# Designing an antibody Fv against 4-coumarate--CoA ligase

Target, 4-coumarate--CoA ligase from Mesangiospermae: MGQTKFLHASCMVQVPPAELEHLLQTHPNIIEAAVVPYPNEEAGQVPVAFVVRLLDSTVSESQLMEFVAQQVAPYKRIHHVLFVNSIQKNAAGKILRKDLVRLATLKINSKL

Starting Fv, numbered sequentially along each chain: VH: EVQLVESGGGLVQPGGSLRLSCAASGFTLSDHWMSWVRQAPGKGLEWVSVILQDGDTNYADSVKGRFTISRHNSKNTLYLQMNSLRAEDTAVYYCARLHSKRAVWGQGTTVTVSS VL: DIVMTQSPSFLSASVGDRVTITCRASQGVNSYYFAWYQQKPGKAPKLLIYAASRLQSGVPSRFSGSGSGTEFTLTISSLQPEDFATYYCQQIDYSGPTTFGQGTKLEIK

All structures here are modelled, and every effect on binding is a prediction rather than a measurement.

## Candidate 1: light Y33W

Light Y33, in CDR-L1, packs against target I31 and L55 and hydrogen-bonds to the backbone of target R53. With Y33W, predicted binding comes out weaker than for the starting design, which remains the best design so far. The variant cannot be placed reliably on the target. Tryptophan is larger and lacks the hydroxyl, so it may fit this spot poorly.

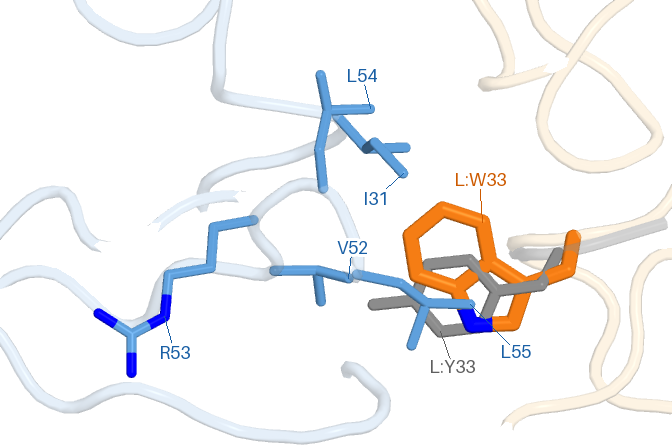
Light Y33W beside target I31 and V52–L55, with the old side chain gray, the new one orange and target residues blue. Only one of the repeated predictions is pictured each time, with dashes for its possible hydrogen bonds; the description keeps to bonds found in a majority of the models.

## Candidate 2: heavy D31N/light Y33R

Heavy D31, in CDR-H1, only grazes target D56, while light Y33 lies against target I31 and L55. The D31N/Y33R variant's predicted affinity decreases, and its position on the target is uncertain. Putting a charge between two hydrophobic side chains is a plausible cause, though the changes are not separated.

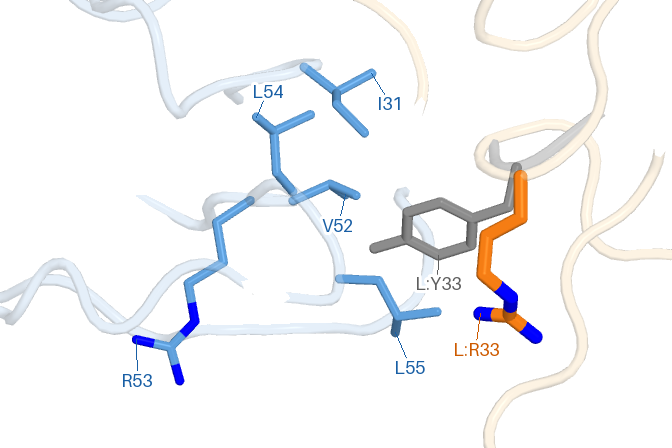
Light Y33R with target I31 and V52–L55.

## Candidate 3: light A51M

Light A51, in CDR-L2, makes marginal contact with target I31. Once A51M is introduced, the modelled interaction weakens sharply, and no dependable complex emerges. There may be room here only for a small side chain.

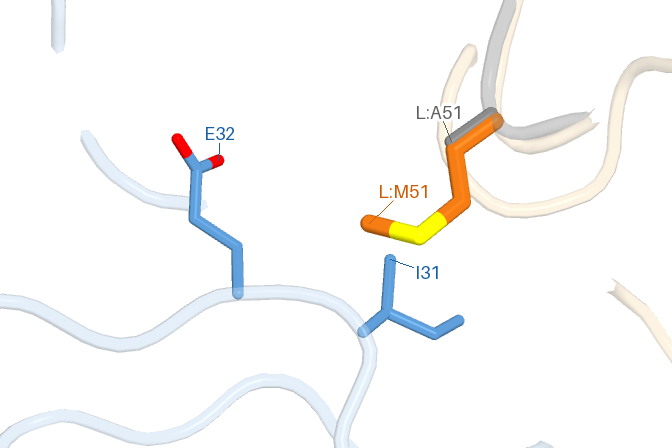
Light A51M, overlaid on the earlier pose, with target I31 and E32.

## Candidate 4: heavy D31F

Heavy D31 sits at the rim of the interface, just reaching target D56. It seems that D31F is inconsequential for predicted binding, and it is not kept. The phenylalanine hardly reaches the target either, which probably explains the tolerance. Elsewhere, light Y94 gains contact with target N85, without evident benefit.

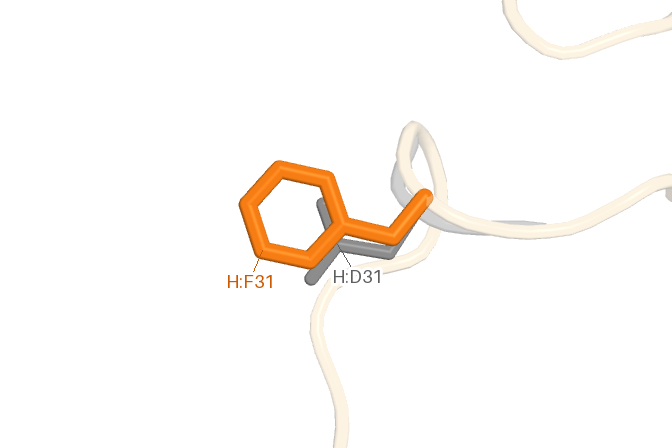
Heavy D31F, with no target residue near enough to draw.

## Candidate 5: light Y33K

Light Y33 offers a ring to target I31 and L55 and a hydrogen bond to the target R53 backbone. Y33K strongly disfavors binding in the prediction, leaving no trustworthy pose. A flexible, charged lysine probably cannot replace the flat packing surface of tyrosine.

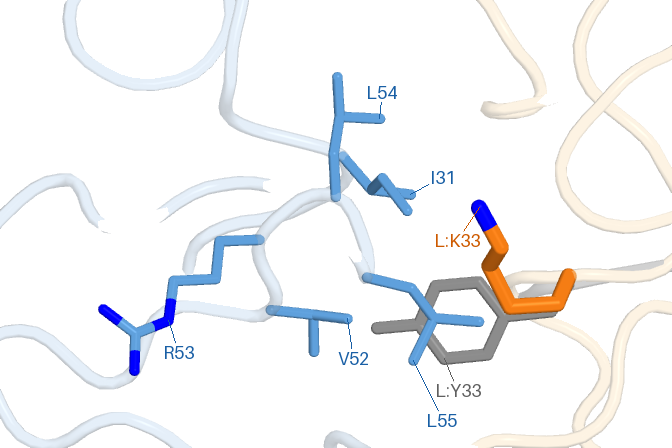
Light Y33K, overlaid on the earlier pose, with target I31 and V52–L55.

## Candidate 6: light N30A/Y33I

Light N30, in CDR-L1, hydrogen-bonds to the backbone of target N85, and light Y33 to that of target R53. Predicted affinity after N30A/Y33I stands far below that of the best design so far, with the binding geometry unresolved. Neither new side chain can form a hydrogen bond, and either loss could be responsible.

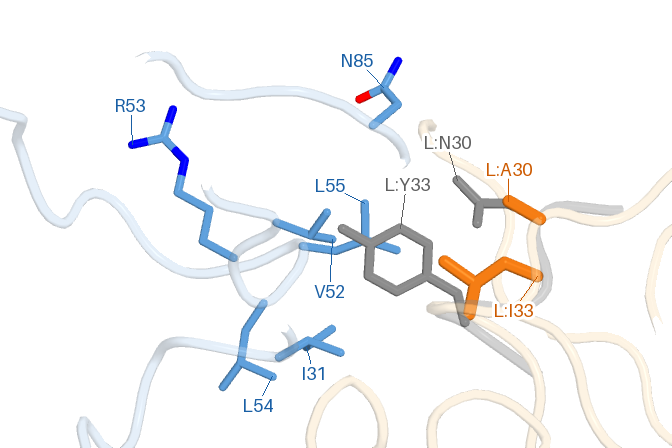
Light N30A/Y33I, overlaid on the earlier pose, with target I31, V52–L55 and N85.

## Candidate 7: light Y32R

Light Y32, also in CDR-L1, packs against target E32, V52 and S86, and hydrogen-bonds to target E32 and the target I87 backbone. With Y32R, computed binding comes out much weaker, and the model finds no convincing arrangement. Arginine could in principle pair with the glutamate, but the ring's combined packing and hydrogen bonding appear to matter more.

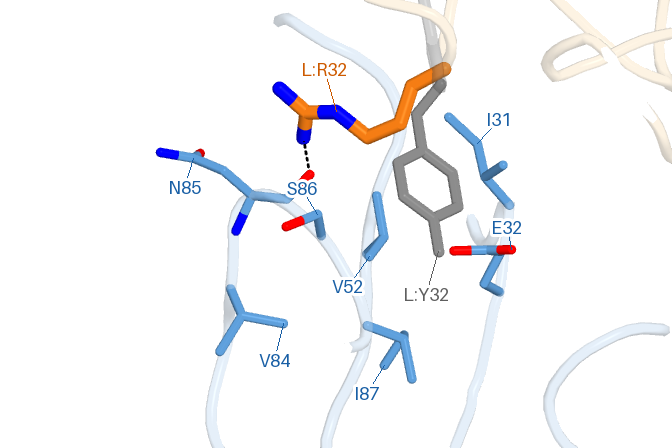
Light Y32R with target I31, E32, V52 and V84–I87.

## Candidate 8: heavy W33E/H99A

Heavy W33 in CDR-H1 and heavy H99 in CDR-H3 both pack against target loop residues L55 and D56. The heavy W33 backbone also hydrogen-bonds to that aspartate. The W33E/H99A variant's predicted affinity decreases steeply, and its pose is unreliable. Losing two rings while bringing a negative charge near target D56 may explain this, but the share of each change is unknown.

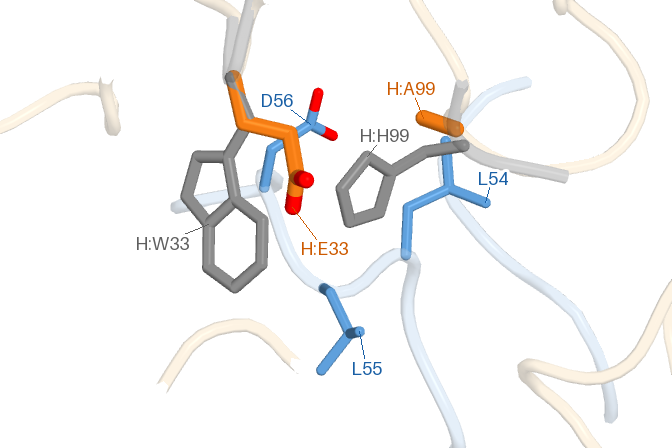
Heavy W33E/H99A, overlaid on the earlier pose, with target L54, L55 and D56.

## Candidate 9: light N30Q

Light N30 makes its hydrogen bond to the target N85 backbone with a short amide side chain. Once N30Q is introduced, the predicted interaction weakens greatly, and the complex is poorly defined. Glutamine keeps the amide but adds a methylene, which suggests that this bond depends on exact reach.

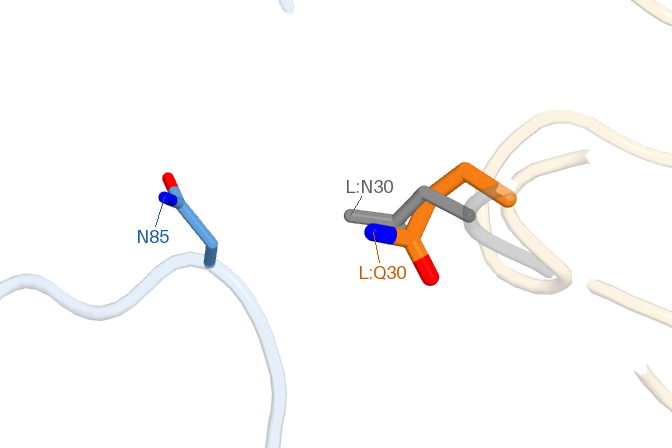
Light N30Q with target N85.

## Candidate 10: heavy H99K

Heavy H99 rests against target L55 and D56. It seems that H99K is highly unfavorable to predicted binding, and no credible pose results. A positive charge might be expected to suit the aspartate, but lysine may be too long for the space.

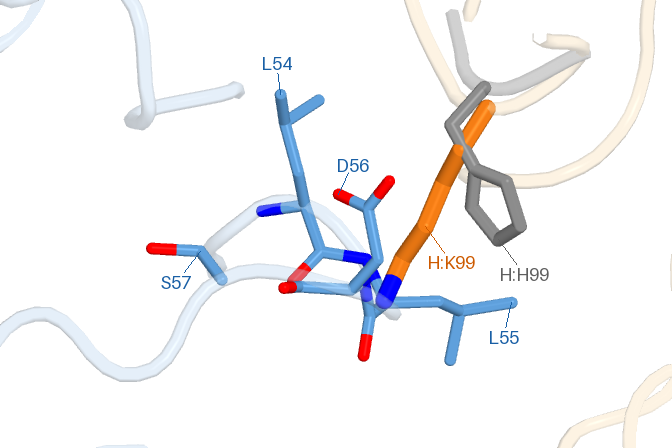
Heavy H99K, overlaid on the earlier pose, with target L54–S57.

## Candidate 11: heavy W33Y/light D93N

Heavy W33 covers target L55 and D56, while light D93, in CDR-L3, only brushes target L55. W33Y/D93N has a roughly neutral influence on modelled binding and is not carried forward. The tyrosine preserves the packing and the backbone hydrogen bond, and the asparagine stays peripheral. In this pairing, a smaller aromatic ring appears sufficient.

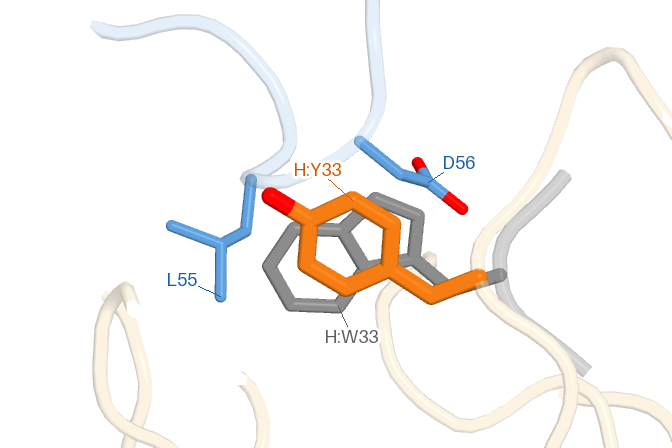
Heavy W33Y with target L55 and D56.

## Candidate 12: heavy W33Y

The same change at heavy W33, over target L55 and D56, now comes with light D93 intact. Predicted affinity after W33Y alone stands below that of the best design so far, still the starting Fv, and the pose is in doubt. Comparison with candidate 11 suggests that light D93N offsets a cost of the tyrosine, although the contacts do not show how.

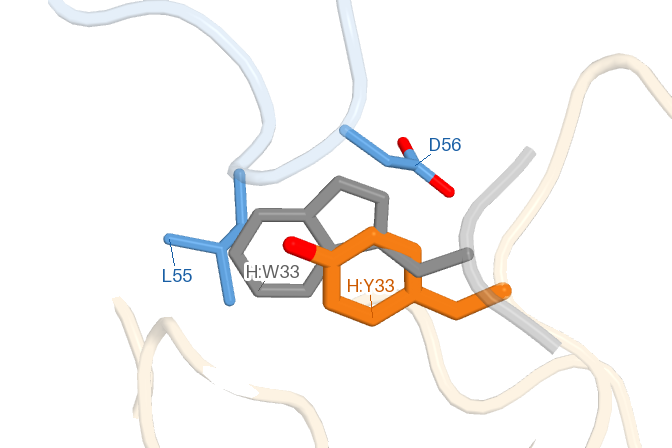
Heavy W33Y, as a single change, with target L55 and D56.

## Candidate 13: heavy S100R

Heavy S100, in CDR-H3, lightly touches target I31 and L54. With S100R, predicted binding comes out far weaker, with no settled placement. As at light A51, sparse contact need not mean spare room: arginine probably crowds these hydrophobic target residues.

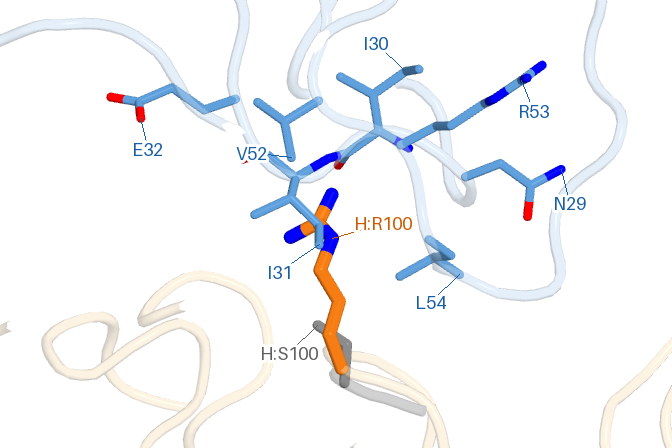
Heavy S100R, overlaid on the earlier pose, with target N29–E32 and V52–L54.

## Candidate 14: light I92Q

Light I92, in CDR-L3, packs against target L55. The I92Q variant's predicted affinity increases, making it the best design so far. Glutamine still packs against the leucine, while light Y94 gains contact with target N85 and heavy H99 loses contact with target L55. An unbranched side chain may let the loops settle differently, but the contacts give no clear explanation, since the same Y94 contact accompanies no gain in candidate 4.

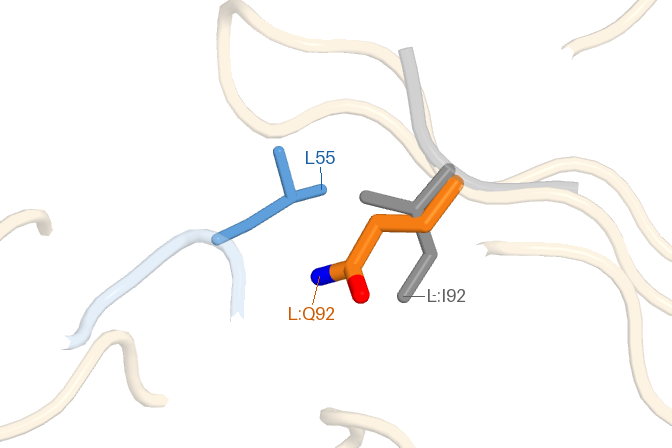
Light I92Q with target L55.

## Candidate 15: light Y32V/R54Y

In the I92Q design, light Y32 packs against target I31, E32, V52 and S86 and hydrogen-bonds to target E32 and the target I87 backbone. Light R54, in CDR-L2, forms a salt bridge with target E32 and hydrogen-bonds to the target I31 backbone, but lies near the like-charged target K89.

Once Y32V/R54Y is introduced, the modelled interaction weakens, so the pair is dropped. Valine retains only the packing on target I31 and V52. The new tyrosine packs against and hydrogen-bonds to target E32, but the salt bridge and both bonds to the target backbone disappear. Together, these losses likely outweigh any relief of charge repulsion.

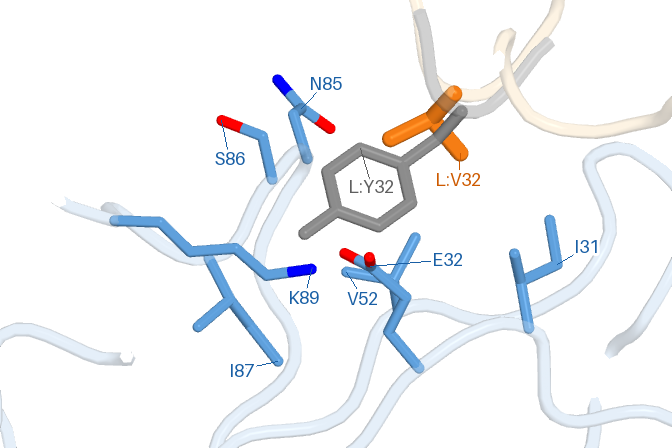
Light Y32V with target I31, E32, V52, N85–I87 and K89.

## Candidate 16: heavy H99S/light S31E

In the I92Q design, heavy H99 packs against and hydrogen-bonds to target D56, while light S31, in CDR-L1, has no stable contact with the target. It seems that H99S/S31E is strongly favorable to predicted binding, and both changes are kept. Serine preserves the hydrogen bond with less bulk, the glutamate makes no lasting contact, and light Y94 lets go of target N85. A compact hydrogen-bond donor may suit heavy position 99, but the glutamate could act indirectly, so neither change can be credited alone.

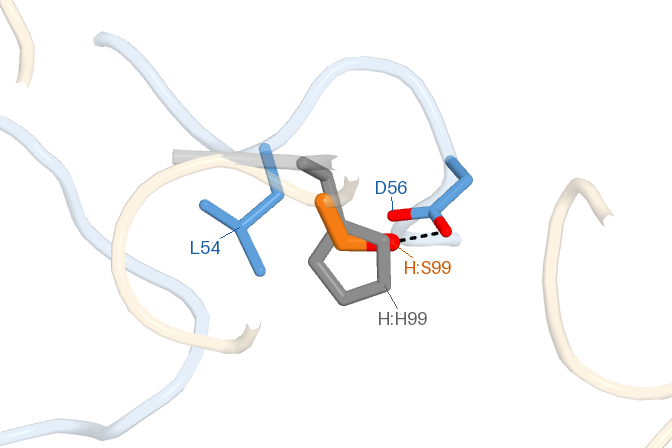
Heavy H99S with target L54 and D56.

## The final design

The best design overall carries heavy H99S and light S31E/I92Q. It is predicted to bind far better than the starting Fv, with a confidently modelled interface.

Final sequence: VH: EVQLVESGGGLVQPGGSLRLSCAASGFTLSDHWMSWVRQAPGKGLEWVSVILQDGDTNYADSVKGRFTISRHNSKNTLYLQMNSLRAEDTAVYYCARLSSKRAVWGQGTTVTVSS VL: DIVMTQSPSFLSASVGDRVTITCRASQGVNEYYFAWYQQKPGKAPKLLIYAASRLQSGVPSRFSGSGSGTEFTLTISSLQPEDFATYYCQQQDYSGPTTFGQGTKLEIK

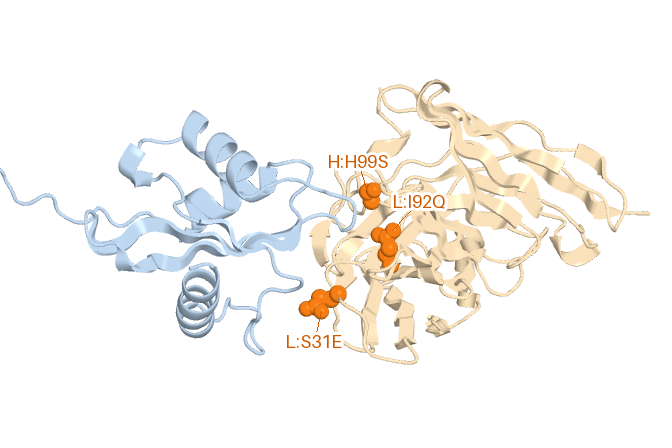
The final complex, with the target pale blue, the binder pale orange and the changed side chains as orange spheres.

## What this target wants from a binder

The predictions favor surrounding the target's L55–D56 loop. Heavy W33 and light Y33 and Q92 pack against the leucine, while heavy H32, W33, Q53 and S99 hydrogen-bond to the aspartate. Tryptophan is the safer ring at heavy 33, and serine is favored at heavy 99, at least alongside light E31 and Q92.

They also favor tyrosines at light 32 and 33, which combine packing with bonds to the target backbone, and the short amide of light N30 facing target N85. Light R54 supplies a positive partner for target E32. Heavy K101 and R102, never varied here, hold the target's Q25–I30 stretch through hydrogen bonds and packing.

The changes to avoid, according to the models, are long side chains at light 51 and heavy 100, lysine at heavy 99, and replacement of either CDR-L1 tyrosine, even with a positive residue near an acidic target side chain. Heavy 31, at the rim, appears more forgiving.